Client: Which surface of the target, a response regulatory domain-containing protein from Bacillaceae, does this three-helix minibinder cover?

The target sequence: MDILKIVVADDDASSRILLHHFIRFLPQYKVVGEAISGEEFVRLVLEEKPDIALVDIKMPDLDGMEAVKICKQSLPALQVIFTTGYDEFAVKAFEIAATDYIVKPIERTRLFHALEKARKLIELSRQDHLSIKTKNKRLGIKSHNSILFLPMEDILFVEKESRKTVIHTANERYETTEPLNKMENKLDDYFFKTHRSYIVNLKKIVKIEPAGETYLAHFINSHKVAYISKLKINEVQKKILHIHEFHL

The starting binder: SDEEWFRIMRTGLRLFTVEEMEEIVREQEELVKKSGGPVRRTIEETLAWAKKILAREKELEAQ

Predicted complex (target, then binder):
Amino acid sequence: MDILKIVVADDDASSRILLHHFIRFLPQYKVVGEAISGEEFVRLVLEEKPDIALVDIKMPDLDGMEAVKICKQSLPALQVIFTTGYDEFAVKAFEIAATDYIVKPIERTRLFHALEKARKLIELSRQDHLSIKTKNKRLGIKSHNSILFLPMEDILFVEKESRKTVIHTANERYETTEPLNKMENKLDDYFFKTHRSYIVNLKKIVKIEPAGETYLAHFINSHKVAYISKLKINEVQKKILHIHEFHL
Amino acid sequence: SDEEWFRIMRTGLRLFTVEEMEEIVREQEELVKKSGGPVRRTIEETLAWAKKILAREKELEAQ
Repeated sequence: MDILKIVVADDDASSRILLHHFIRFLPQYKVVGEAISGEEFVRLVLEEKPDIALVDIKMPDLDGMEAVKICKQSLPALQVIFTTGYDEFAVKAFEIAATDYIVKPIERTRLFHALEKARKLIELSRQDHLSIKTKNKRLGIKSHNSILFLPMEDILFVEKESRKTVIHTANERYETTEPLNKMENKLDDYFFKTHRSYIVNLKKIVKIEPAGETYLAHFINSHKVAYISKLKINEVQKKILHIHEFHL
Repeated sequence: SDEEWFRIMRTGLRLFTVEEMEEIVREQEELVKKSGGPVRRTIEETLAWAKKILAREKELEAQ
């Protein structure tokens, strides 16, 4: 069972004491830090990387909503539960994708339900992330008068051919006018620019052989080849080793 | 409601070992010293209930 990490941000000591008290009896959660100001909260969140933040909207230096916006830039999956002494969460509260809002005084059953809502959203997000990561991601390219969505798993390499970019699978080729460097930004991290004219799927290489001043990458069940420059060969070999270590 | 909270707490406490429950009780006793007024009463109420649960779990382990 994974214990979810909580950071508490509230300048009122009584509120922090109650939150610690209520949470301590819930084995799913652990308070890993407290902050009494918005700036301290931002620092603590970036350091501890919690799963959940319990944040007072009203803090002395930096608005709790502003502090959360800063944190979510680095930790977009952070689940945020705001607390407030009054009904101050009006219009501005809707602009932040908060998990829940609790009006003080904090009722212990309400706190539990807010935390359980956060936990369920975290679990759902982790399932979706794993599903996306293990399922075929698709490359969207503009081709002629249409948009093609190609499974990245099927792509062997991408090459620059004159004014066109060509995406190669085992049996097909697809042309686009989108430049090679734009393709590089859209492709996953196991694609690597091996040559000024080639971006290669390192997971699909079965053989690398010398070819004069360059190297040729070969792919399973395909006669297609891609070039690896002399300057890139050592880095390519290191990256292939890391891919096998992570996926084994 | 209070009844719902105590059911939640009882369920949670059963997931701790006796040693973990003892640590929780000691920690909450120190927290009481830092608290006052209604906050202190809230903590004392829950702590008294937790101590009863802990005592019962100790008896069951001794059998």

Consultant: Mainly two helices and an adjoining loop. One target helix presents I17, L18, H21, F22, R24 and F25, leading into a loop with L26 and P27. The other presents R108, T109, F112 and H113. The patch is largely hydrophobic, with charged and polar groups among the rings. All structures and outcomes here are computer predictions, untested by experiment.

Client: The first trial is L31K, in the binder's second helix. How does it fare?

Consultant: It is expected to hurt. Leucine rests against target I17 and H21, whereas lysine only grazes H20. A few contacts appear elsewhere, but they apparently cannot make up for the lost hydrophobic fit. The starting design remains the parent sequence, the one each new trial builds on and is compared with.

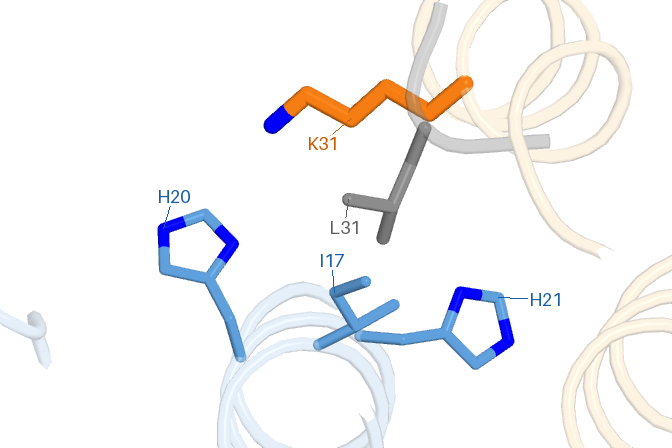
L31K beside target I17, H20 and H21, with the old side chain gray, the new one orange and target residues blue. Throughout, dashed lines are the polar contacts of just the one model drawn; the text goes by what most predictions agree on, which may be fewer bonds.

Client: What about G12Y in the first helix, with E45Q in the third?

Consultant: The pair is expected to help, and both swaps enter the parent sequence. Glycine hardly reaches the target, while tyrosine lies against target L26, Q28 and F112, plausibly filling an empty space. Q45 hydrogen-bonds to target R108 where glutamate made a salt bridge. Binder W49 also meets R108, and binder S1 loses its backbone hydrogen bond to target T109. The new ring is a tempting explanation, but neither swap is tested alone.

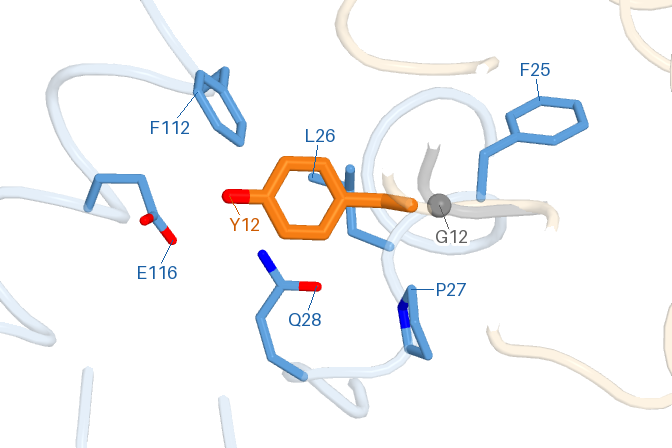
G12Y with target F25, L26, P27, Q28, F112 and E116.

Client: And the binder swaps Q28L and T42A?

Consultant: These are expected to hurt badly. In the parent sequence, binder Q28 hydrogen-bonds to target H21 and leans on F25, while T42 covers target L18 and F22. Leucine cannot make that bond and alanine offers less surface. The variant has no reliable placement on the target, though, so its contacts are unknown and the blame cannot be divided.

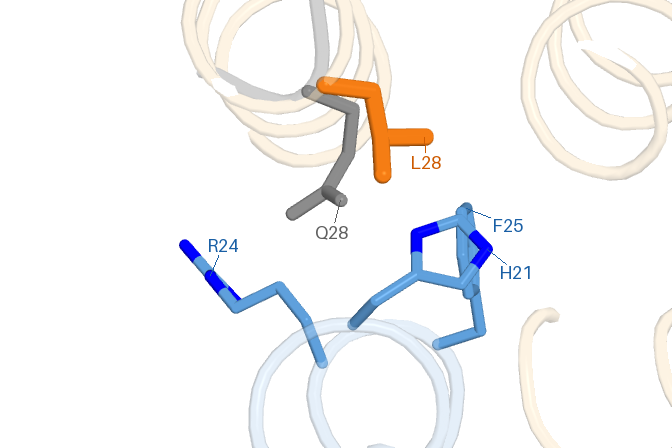
Q28L near target H21, R24 and F25, with the variant laid onto the parent's pose.

Client: Next come E27R, L31Q, K34M and I43R.

Consultant: Expect them to hurt severely, with no convincing bound arrangement. Binder E27 normally forms a salt bridge with target R24, and arginine would put like charges together. L31Q and I43R bring polar groups to hydrophobic contacts around target H21. K34 only brushes target I17 to begin with. Several causes are plausible.

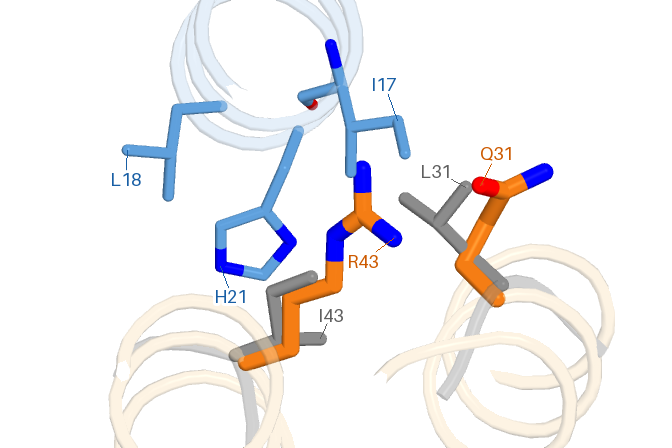
I43R and L31Q, overlaid on the parent's pose, with target I17, L18 and H21.

Client: What does M9R do by itself, in the first helix?

Consultant: That single swap is expected to hurt a great deal. Methionine sits against target F25, and with arginine the binder no longer docks with any certainty. I infer that a charge is poorly tolerated in the hydrophobic cluster around that ring.

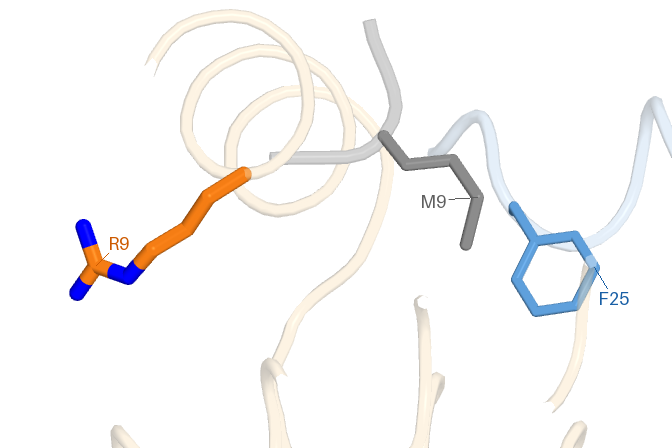
M9R and target F25, with the variant superimposed on the parent's pose.

Client: How about E27R, K34R, V39E and I43L?

Consultant: The set is expected to hurt heavily, and its position on the target is unresolved. The charge opposite target R24 is reversed again, and V39E puts an acid where valine touches target L18. K34R and I43L, by target I17 and H21 respectively, are chemically milder, but their own effects are hidden.

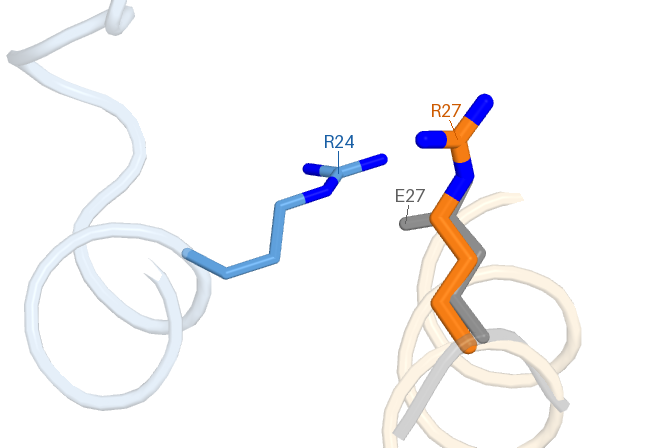
E27R opposite target R24, shown on the parent's pose.

Client: Suppose the swaps are F16M, E27G and I43V.

Consultant: They too are expected to hurt greatly, leaving no dependable pose. Binder F16, in the loop after the first helix, loses the ring that rests on target F25 and P27. Glycine removes the salt bridge to target R24 and may loosen the helix, while valine shortens the side chain facing H21. Any of these could matter.

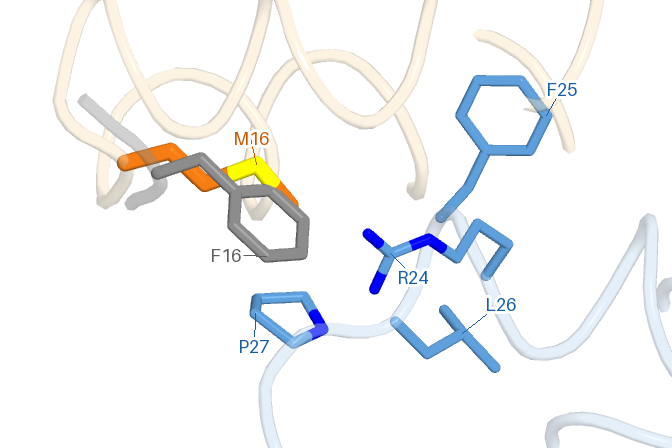
F16M with target R24, F25, L26 and P27.

Client: What happens with F16Y, S35T and T42I?

Consultant: This combination is expected to help and becomes the parent sequence. Tyrosine keeps the ring on target F25 and P27 and adds hydrogen bonding to R24, including its backbone. T35, in the binder's next loop, reaches target I17, where serine had no lasting contact. I42 covers target L18 and F22 as threonine did, with a more hydrophobic side chain, although binder L31 slips off target H21. The benefit belongs to the group.

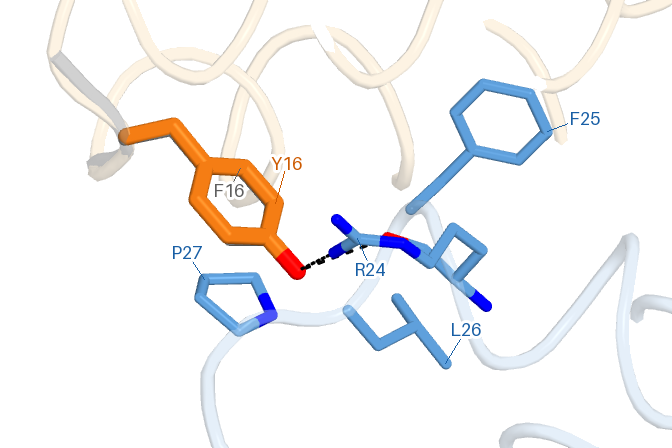
F16Y alongside target R24, F25, L26 and P27.

Client: And Q28T alone, in the binder's second helix?

Consultant: It is expected to help, so it is carried forward. Threonine gives up glutamine's hydrogen bond to target H21 and only skims H21 and F25. Binder L31 returns to H21, and binder T46 now hydrogen-bonds to that histidine instead of target R108, though it packs less against H21. Binder T35 leaves target I17. Perhaps the shorter side chain lets its neighbours settle, but the contacts do not clearly explain the gain.

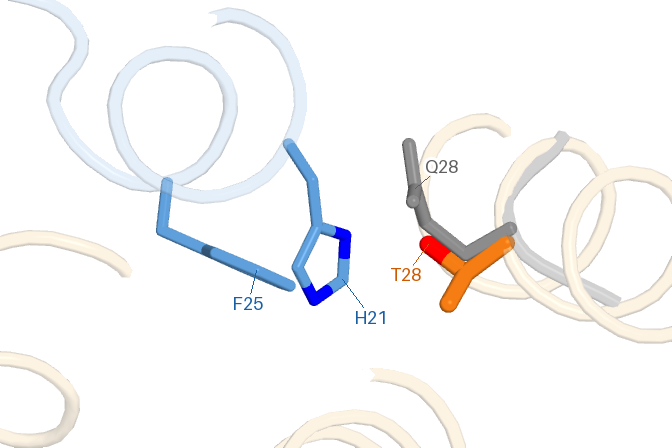
Q28T near target H21 and F25, with the old binder laid onto the new pose.

Client: What do you make of S1A, L13E, L31V and I43Y?

Consultant: They are expected to hurt sharply, and no trustworthy complex emerges. L13E places an acid where leucine meets target F25. Valine shortens the reach toward target I17 and H21, and tyrosine may crowd the space isoleucine occupies by L18 and H21. Binder S1 has only a faint contact to lose. None is singled out.

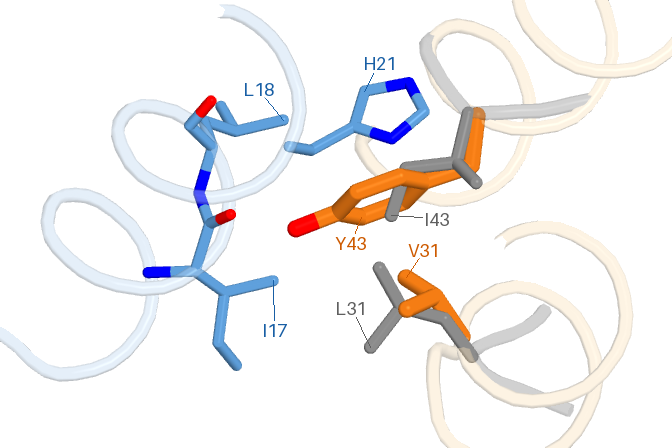
I43Y and L31V among target I17, L18 and H21, placed on the parent's pose.

Client: Then S1L, L13F, Y16I and T46W?

Consultant: Again the swaps are expected to hurt badly, with the docking left uncertain. Isoleucine cannot make Y16's hydrogen bonds to target R24, and tryptophan puts a large ring where T46 bonds to target H21. L13F adds further bulk by target F25, while S1L lies at the fringe. Crowding and lost bonds are both possible causes.

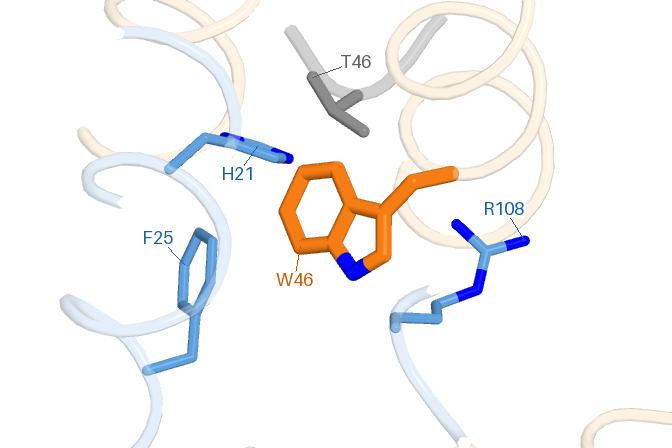
T46W with target H21, F25 and R108.

Client: How do I8W, Y12R, T17Q and T46S fare?

Consultant: They are expected to hurt considerably, although a bound pose survives. W8 keeps isoleucine's contact with target F112 and adds R108. R12 still meets target L26 and F112 but loses target Q28. S46 retains the hydrogen bond to target H21, and binder position 17 stays off the interface. Binder E4 loses its hold on target T109 and H113, so the changes in the first helix may be unsettling that edge.

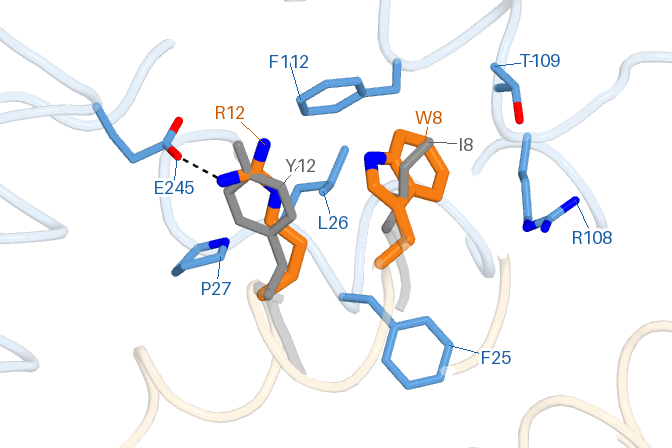
Y12R and I8W near target F25, L26, P27, R108, T109 and F112.

Client: And I24V, E27Y and I43A?

Consultant: Expect these to hurt a lot; the binder finds no credible placement. Valine trims the side chain lying on target R24 and F25, tyrosine removes the charge paired with R24, and alanine offers little to L18 and H21. Every trial altering binder E27 also alters I43, so their importance cannot be separated.

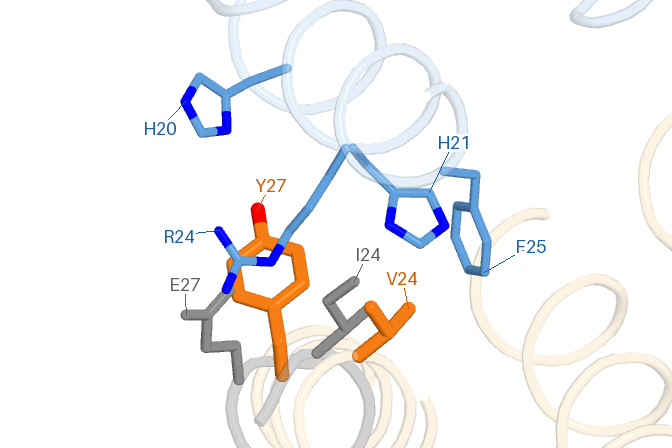
I24V and E27Y with target H20, H21, R24 and F25.

Client: What about L13M, P38A, T46D and W49F?

Consultant: Together they are expected to help, and all join the parent sequence. D46 keeps threonine's hydrogen bond to target H21, lies against H21 and F25, and adds a salt bridge to R108. M13 stays on target F25. F49 gives up tryptophan's contact with R108, binder I42 leaves target L18, and position 38 has no regular contact before or after. An acid suits the space between histidine and arginine, but its own contribution is not isolated.

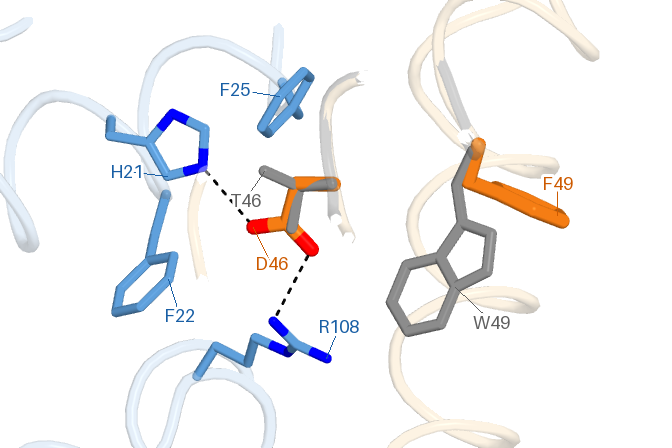
T46D and W49F with target H21, F22, F25 and R108.

Client: What does V39I do in the third helix?

Consultant: It is expected to make little difference, so the parent sequence keeps valine. Isoleucine still touches target L18 and also reaches S14, an extra contact that brings no evident benefit.

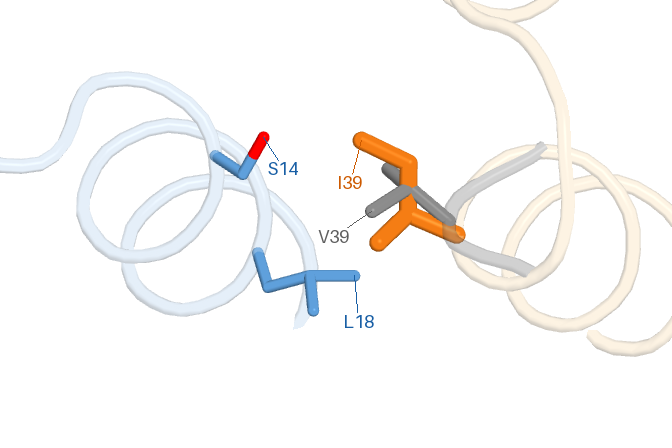
V39I by target S14 and L18, with the old binder overlaid on the new pose.

Client: And E4Q, M9F, T35P and V39T?

Consultant: These are expected to hurt substantially. Q4 loses glutamate's hydrogen bond to target H113 and scarcely meets T109. F9, P35 and T39 sit on target F25, I17 and L18 respectively, much like the residues they replace. Binder Y12 and I42 gain some packing, but W5 leaves target F22, and hydrogen bonds from S1 to target T109 and Y16 to target R24 disappear. The first helix may be sitting less well, though no one swap can be blamed.

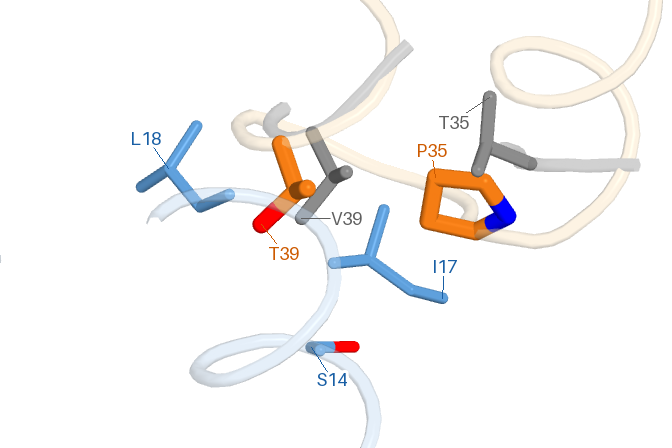
V39T and T35P with target S14, I17 and L18.

Client: Which design comes out best overall?

Consultant: The one carrying G12Y, L13M, F16Y, Q28T, S35T, P38A, T42I, E45Q, T46D and W49F. It is predicted to be far better than the start, with a confidently modelled interface.

Its sequence: SDEEWFRIMRTYMRLYTVEEMEEIVRETEELVKKTGGAVRRIIEQDLAFAKKILAREKELEAQ

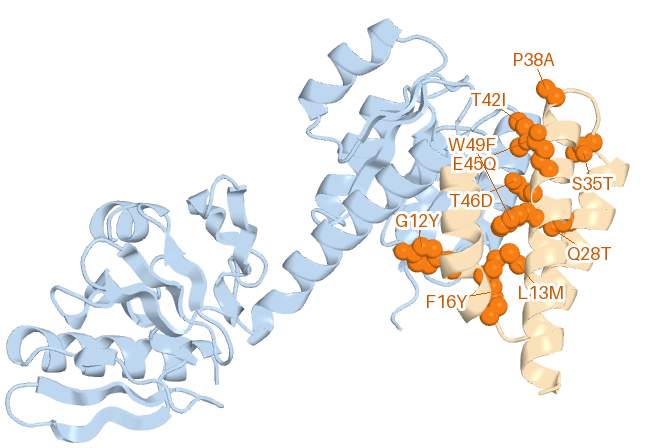
The final complex, with the target pale blue, the binder pale orange and side chains that differ from the start as orange spheres.

Client: So what does this target want from a binder?

Consultant: The predictions favor a hydrophobic collar around target F25, made by binder M9, M13, Y16 and I24, with Y12 and I8 extending it toward target L26 and F112. Binder W5 and I42 cover target F22, while L31, V39 and I43 supply aliphatic side chains along target I17, L18 and H21. At binder position 28, threonine is preferred to glutamine.

The favored polar groups each have a partner: binder E27 and Y16 with target R24, D46 with target H21 and R108, D2 and Q45 with target R108, and E4 with target H113. Much of this rests on grouped swaps or on contacts alone. The clearest things to avoid are arginine at binder position 9 and lysine at 31. More tentatively, the predictions discourage removing the acids at 4 and 27, replacing the rings at 12 and 16, or putting a bulky side chain at 46.